Fitting a nanobody to a DUF5678 domain-containing protein

How can a binder cover oily side chains while satisfying the charges and backbone groups that lie among them? That is the problem at this site on a bacterial DUF5678 domain-containing protein, where helices, a strand and loops form one chemically mixed surface. The binder is a nanobody, with recognition loops CDR1, CDR2 and CDR3 on a supporting framework. Nothing here is measured in an assay: the structures and all effects on binding are a model's predictions.

Target sequence: MTDQPMRITMEEVTDPAELAQAREQDERFARNSAWLQRHATEIYTRYRGKCICVAGEELFTADSPEEALSQARAAHPEEGGSILMRYIPREKVARIYAY

Starting nanobody: QVQLVESGGGLVQPGGSLRLSCAASGFEELIFIQYSMGWFRQAPGQGLEAVAAISGLEGRTYYADSVKGRFTISRDNSKNTLYLQMNSLRAEDTAVYYCAAVERAFILLPSDMDYWGQGTLVTVSS

The two are predicted to dock like this:
């Protein structure tokens, strides 16, 4: 009962505009994450072996993470740190039970 | 399973320098450059203190006031490695230093970290 999670805070960011920007980026990331979850079955089936990005609730795919990120940034320059990135495994089930 | 392993700690005189590394492994579906990362430290008999952080995609950095101008956080995404360059070290910098990572890019609270390293000891002493 007494084992509390350690609490650590960064030095407070005092600029209100930077704090508001950070909250907005967190909200956009959450929307992109929810979008991926809603489409996960199709995406994890269709794009095996590819890297993906989700930005502005729009999917970008490529053979490398750098290329997918470049596409996402070009289409959604405002997303910045809100872009969600994943590598889609070639064999999802086999990796779960391997060794 | 993602693992974070710190290295580069040791004994150094006041005014000296050290460079800490945090090597990340086990990223398969997860992509390292997406993770925001930070350095935390715990001095003997003290609580855990945030030292520096770097966001994943935008490269924004934050520093505790006690280390601004002396420490530099950086990352090499091609090597899945986080760094802390520590210059002008002082006795009060003595601590175990931990790296930590979280997929959400913007707020680095210890309770929110997805992964932690095991720590590396830095001792600053004459």
């Amino acid at each position: 009962m007494t084992d509390q999670p350690m609490r650590i805070t960064m030095e407070e960011v005092t600029d209100p505009a930077e704090l508001a920007q950070a909250r907005e980026q967190d909200e956009r990331f959450a929307r992109n994450s929810a979008w991926l979850q809603r489409h996960a079955t199709e995406i994890y089936t269709r794009y095996r072996g590819k890297c993906i990005c989700v930005a502005g609730e729009e999917l970008f795919t490529a053979d490398s993470p750098e290329e997918a990120l470049s596409q996402a940034r070009a289409a959604h320059p405002e997303e910045g740190g809100s872009i969600l990135m994943r590598y889609i495994p070639r064999e999802k089930v086999a990796r779960i039970y391997a060794y | 399973q993602v693992q974070l392993v710190e290295s580069g700690g040791g004994l150094v005189q006041p005014g000296g320098s050290l460079r800490l590394s945090c090597a990340a492994s086990g990223f398969e579906e997860l992509i390292f450059i997406q993770y925001s990362m930070g350095w935390f430290r715990q001095a003997p008999g003290q609580g855990l203190e945030a030292v520096a952080a770097i966001s994943g995609l935008e490269g924004r950095t934050y520093y505790a006031d006690s280390v601004k101008g002396r420490f530099t956080i950086s990352r090499d995404n091609s090597k899945n490695t986080l760094y802390l360059q520590m210059n002008s070290l002082r006795a009060e910098d003595t601590a175990v230093y931990y790296c930590a990572a979280v997929e959400r890019a913007f707020i680095l609270l210890p309770s929110d970290m997805d992964y932690w390293g095991q720590g590396t000891l830095v001792t600053v002493s004459s």

Numbering runs sequentially along each chain and follows no antibody scheme. Each mutant is built on, and compared with, the best design so far, called the baseline. All edits are to the binder.

Q: In CDR3, L108 only grazes the target's I8 and M10. What does L108F do?

A: Predicted binding is about the same, and leucine stays. The ring also just brushes those residues, so it probably buries little extra surface in this pose.

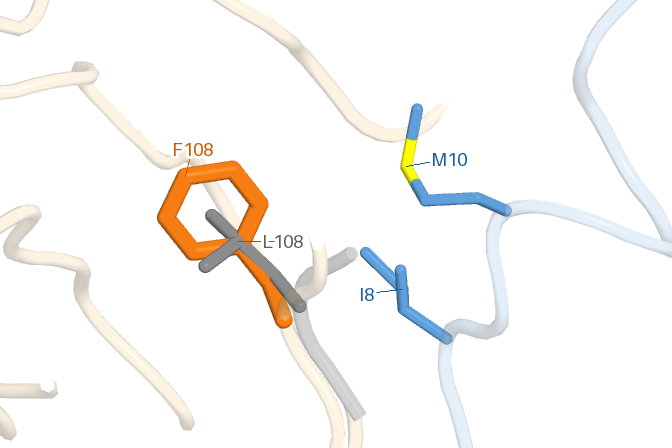
L108F is shown beside target I8 and M10, with the old side chain gray, the new one orange and target residues blue. Only one of the repeated predictions is pictured each time, with dashes for its possible hydrogen bonds; the text counts only contacts that most of the models share.

Q: E28 in CDR1 makes faint contact with target Y87. What happens when E28Q removes its charge?

A: Computed binding holds level, and the edit is dropped. The pose shifts, but Q28 merely skirts target Y87 and R95, suggesting that this charge matters little.

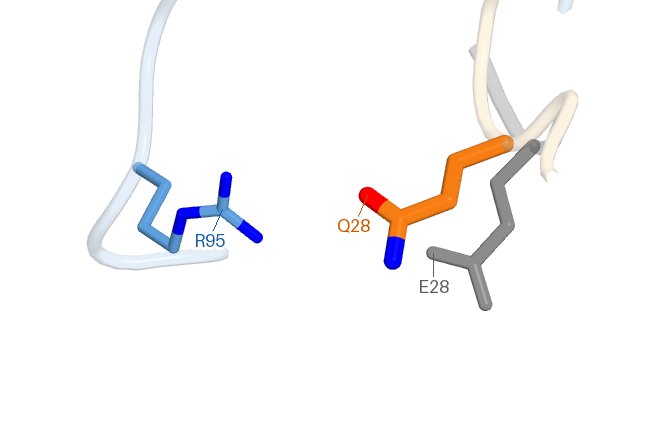
E28Q is shown with target R95.

Q: I31 in CDR1 rests against target P65 and the strand residues M85, R86 and Y87. How does I31L fare?

A: Predicted binding is stronger, and this mutant becomes the baseline. Leucine keeps the strand contacts but leaves P65, while a shift in pose brings binder E28 against target Y87. Moving the side chain's branch point may let the loop settle more comfortably.

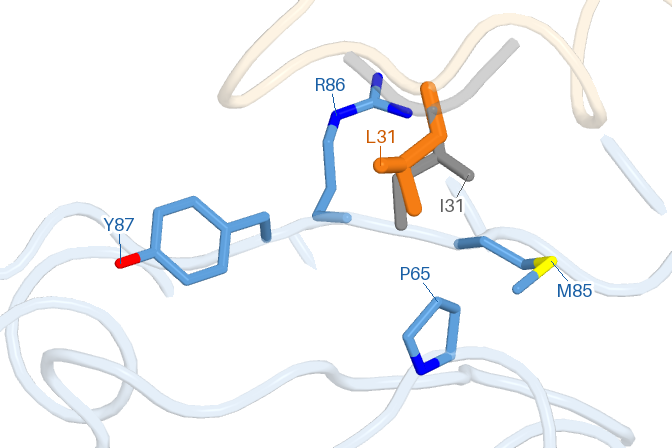
I31L is shown with target P65, M85, R86 and Y87.

Q: L31 now lies on target M85, R86 and Y87, while R104 in CDR3 hardly reaches target D26. What comes of L31W/R104K?

A: Computed binding goes down sharply, so neither edit is kept. The model cannot place the binder reliably. Tryptophan may be too bulky, but its effect cannot be separated from that of lysine.

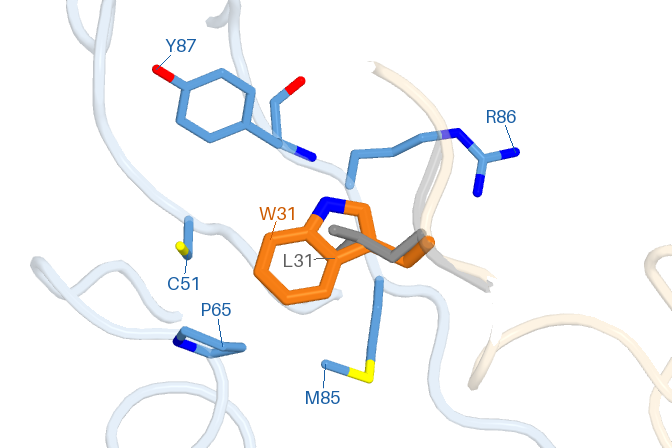
L31W is shown among target C51, P65, M85, R86 and Y87.

Q: With I31L in place, L108 lightly touches target T9 and M10. What does L108F do on this background?

A: There is no clear change in predicted binding, and the baseline stands. The pose adjusts, with F108 against target M10 and binder F106 against target D26, but these contacts bring no evident benefit.

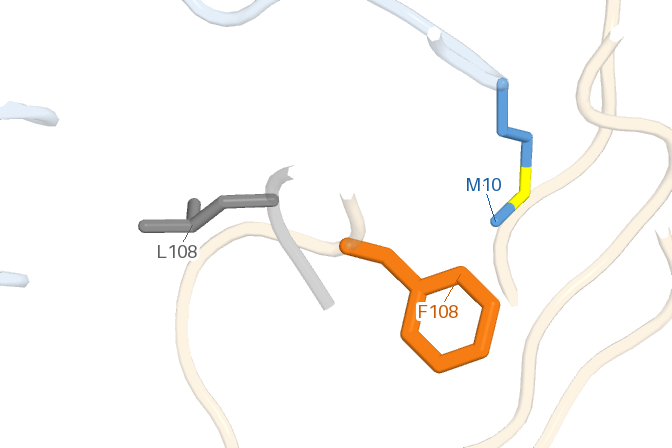
L108F is shown near target M10, with the old binder laid onto the new pose.

Q: L31E puts an acid where leucine meets target M85, R86 and Y87. How does the interface respond?

A: Predicted binding is far weaker, and leucine remains. No dependable pose emerges. Although target R86 is positive, stripping water from a carboxylate beside methionine and tyrosine probably costs more than any attraction repays.

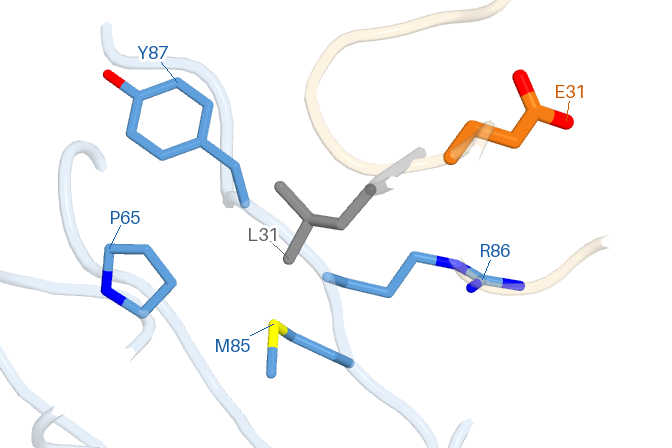
L31E is shown with target P65, M85, R86 and Y87.

Q: The backbone of A105 in CDR3 hydrogen-bonds to target D26. What follows from A105P?

A: Computed binding goes up, and proline joins the baseline. The hydrogen bond is gone, but in a shifted pose the ring nestles against target Q25, D26, F29 and G81. This packing, perhaps helped by a stiffer loop, seems to outweigh the loss.

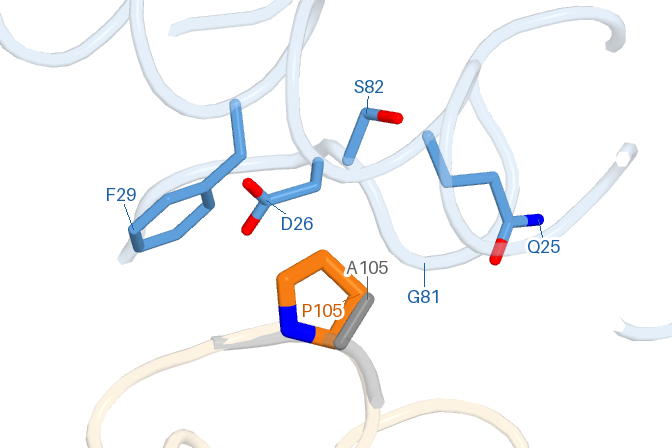
A105P is shown with target Q25, D26, F29, G81 and S82.

Q: E103 in CDR3 forms a salt bridge with target R86. What is the effect of E103T?

A: The mutant has weaker predicted binding and is set aside. Threonine gives up the salt bridge and scarcely reaches target F29, so it is probably too short to offer packing in exchange.

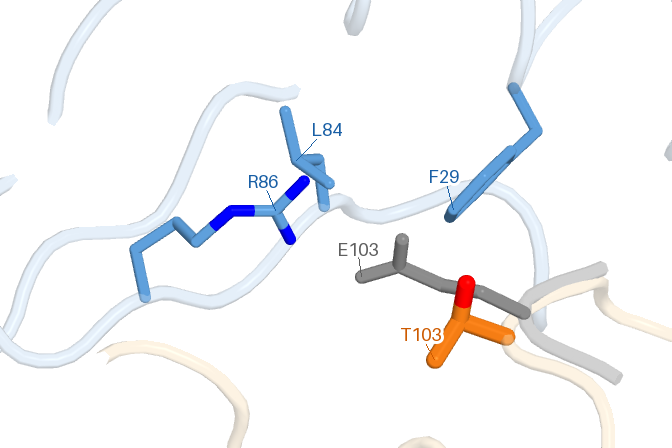
E103T is shown with target F29, L84 and R86.

Q: In the baseline carrying P105, L108 sits loosely near target T9, M10, E11, L19 and R23. What does L108F do here?

A: Predicted binding is stronger, and the edit is carried forward. The ring fits against target E11, L19, A22, R23 and D26, while binder F106 gains target T14 and L19. Only A105P separates this background from the previous test of L108F, so proline probably positions the loop where a larger side chain can reach the helices. An edit's value can depend on its neighbors.

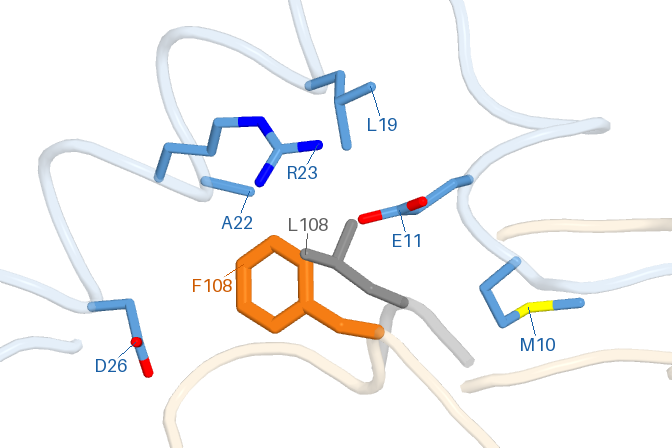
L108F is shown among target M10, E11, L19, A22, R23 and D26.

Q: I33 in CDR1 leans on target M85. What about I33Y?

A: Computed binding goes down, so isoleucine stays. Tyrosine keeps target M85 and adds P65, and these contacts do not explain the decline.

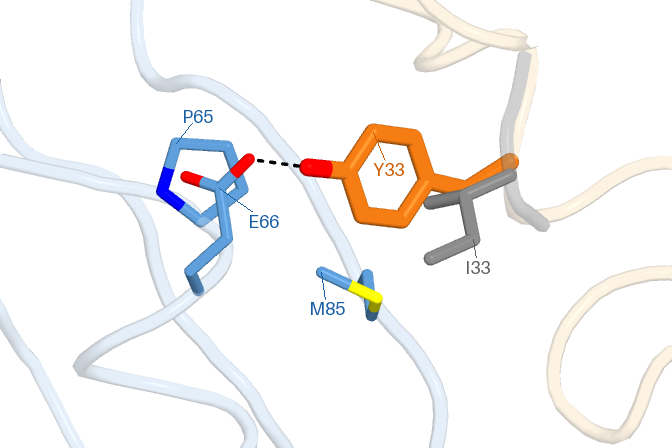
I33Y is shown with target P65, E66 and M85.

Q: R104 now makes a salt bridge with target D26. What happens when R104G removes the side chain?

A: Binding is predicted to be weaker, and arginine is retained. Glycine only grazes target F29. Losing the charge pair, and perhaps loosening the loop, apparently outweighs the contacts gained by binder L57 and E103.

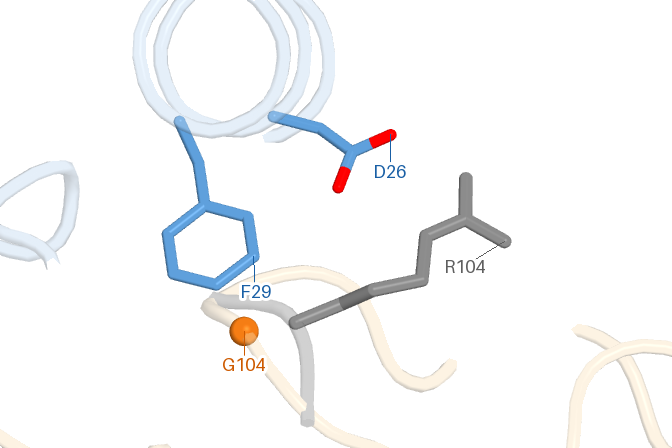
R104G is shown with target D26 and F29.

Q: Y62 in CDR2 rests on target T14, and R104 pairs with target D26. How does Y62H/R104N compare?

A: Predicted binding is much weaker, leaving the baseline unchanged. There is no trustworthy pose to inspect. Asparagine cannot form the salt bridge, but histidine may also contribute to the loss.

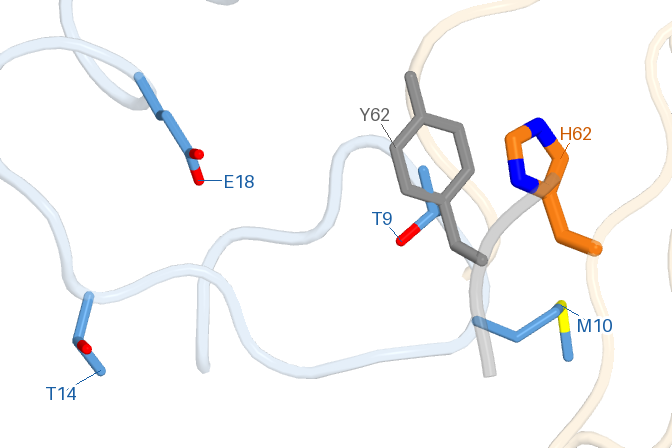
Y62H is shown with target T9, M10, T14 and E18.

Q: E29 in CDR1 hydrogen-bonds to target Y44, touches P89 and pairs backbone to backbone with Y87. What does E29D/R104Y do, shortening this acid while replacing the partner of target D26?

A: Computed binding goes down steeply, and both edits are discarded. With the binder's placement uncertain, this mutant alone cannot tell us which edit is responsible.

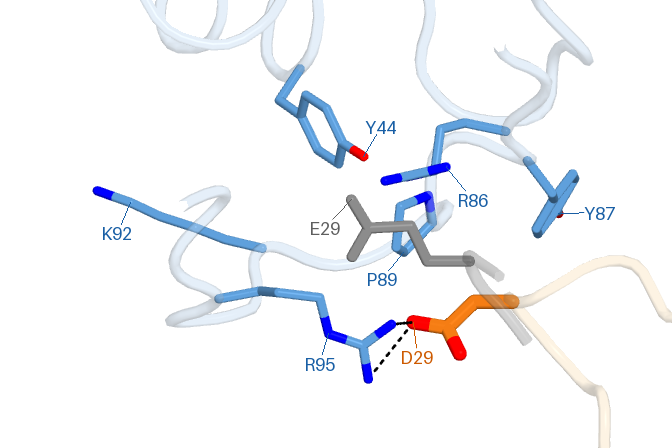
E29D is shown with nearby target residues including Y44, R86, Y87 and P89.

Q: F108 lies against target E11, L19, A22, R23 and D26. How does the polar edit F108Q suit that mixed patch?

A: It gives far weaker predicted binding, so phenylalanine stays. Of those contacts, glutamine keeps only E11. The patch seems to favor a broad nonpolar face, which can cover even the carbon stems of charged residues.

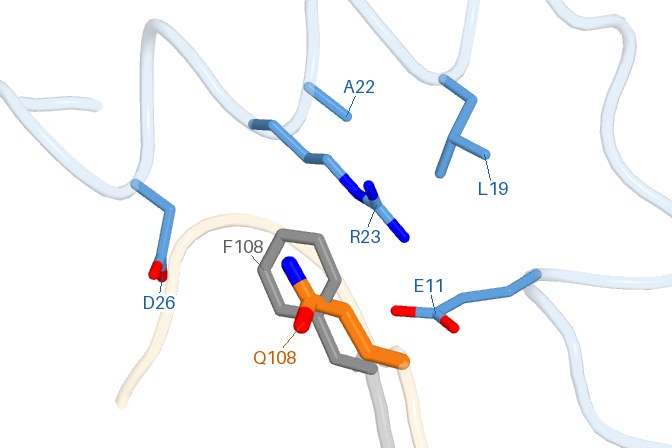
F108Q is shown with target E11, L19, A22, R23 and D26.

Q: What does R104Y do alone, replacing the arginine that pairs with target D26?

A: Computed binding goes down a long way, and the edit is rejected. No reliable pose is found. Tyrosine lacks the charge and may also crowd the site, which would explain a larger loss than with glycine. This edit suffices for a steep fall, so the effect of E29D remains unknown.

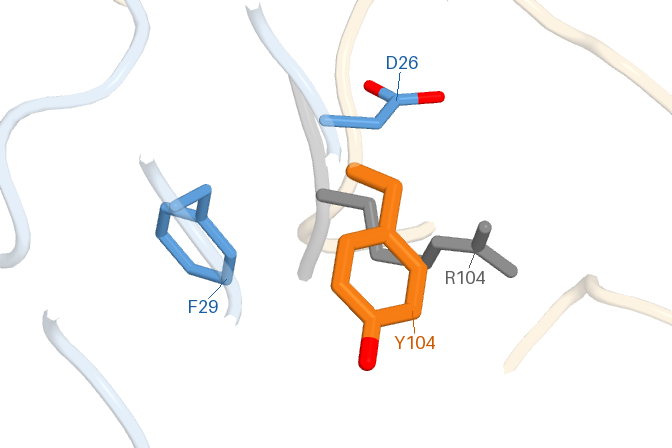
R104Y is shown with target D26 and F29.

Q: Q34 in CDR1 hydrogen-bonds to the backbone of target I83 and M85 and lies against L84 and M85. What results from Q34R?

A: Predicted binding is much weaker, and glutamine is kept. Arginine touches target F29 and M85 and bonds to the backbone of G81 and I83, giving up the bond to M85. The pose shifts, and binder E49, A50 and A53 lose contacts at target I8 and M10. The longer side chain probably pushes the binder out of register.

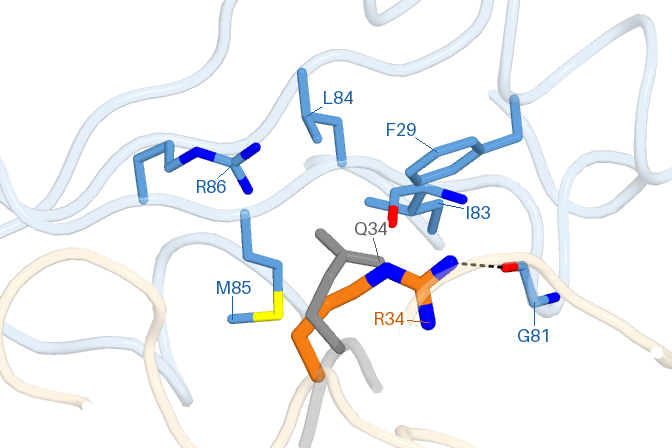
Q34R is shown with target F29, G81, I83, L84, M85 and R86.

Q: L30 in CDR1 rests against target R86, the salt-bridge partner of binder E103. What does L30F/E103F do?

A: Computed binding goes up, and both edits enter the baseline. F30 stays on target R86, F103 settles against target F29 and L84, and binder E29 takes over the salt bridge to R86. The gain may come from adding nonpolar packing while that charge stays paired, though neither edit can be credited alone.

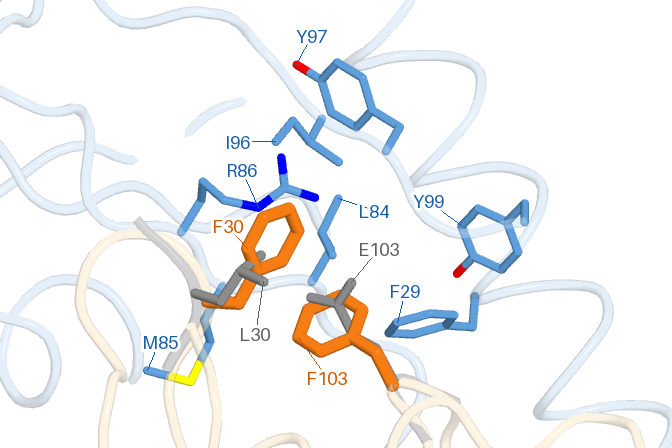
L30F/E103F is shown with target residues including F29, L84, M85 and R86.

The best design of the series is L30F/I31L/E103F/A105P/L108F. Its predicted binding is far stronger than that of the start, and its interface is modelled with confidence.

Final nanobody: QVQLVESGGGLVQPGGSLRLSCAASGFEEFLFIQYSMGWFRQAPGQGLEAVAAISGLEGRTYYADSVKGRFTISRDNSKNTLYLQMNSLRAEDTAVYYCAAVFRPFIFLPSDMDYWGQGTLVTVSS

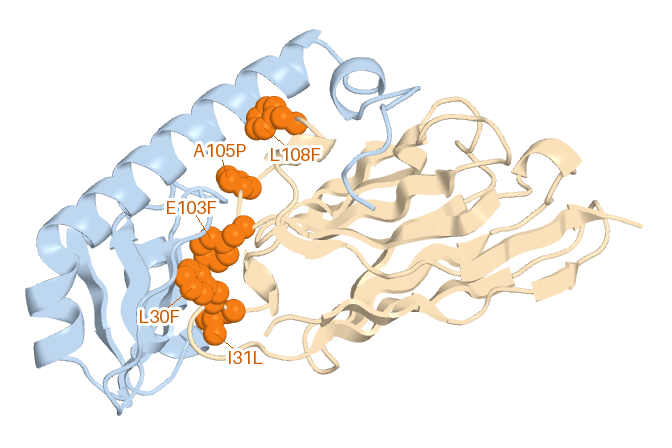
The whole final complex is shown with the target pale blue, the binder pale orange and the side chains that differ from the start as orange spheres.

Along the target's strand, the predictions favor glutamine at binder position 34 to hydrogen-bond with the backbone, leucine at 31 against target M85, and isoleucine over tyrosine at 33. They favor phenylalanines at 30 and 103 as a pair, with binder E29 balancing target R86.

Along the target's helices, they favor arginine at binder position 104 to pair with target D26, proline at 105 for close packing and, once that proline is present, phenylalanine at 108. The choices to avoid are an acid at 31, arginine at 34, threonine at 103, an uncharged residue at 104 and a polar amide in place of the ring at 108.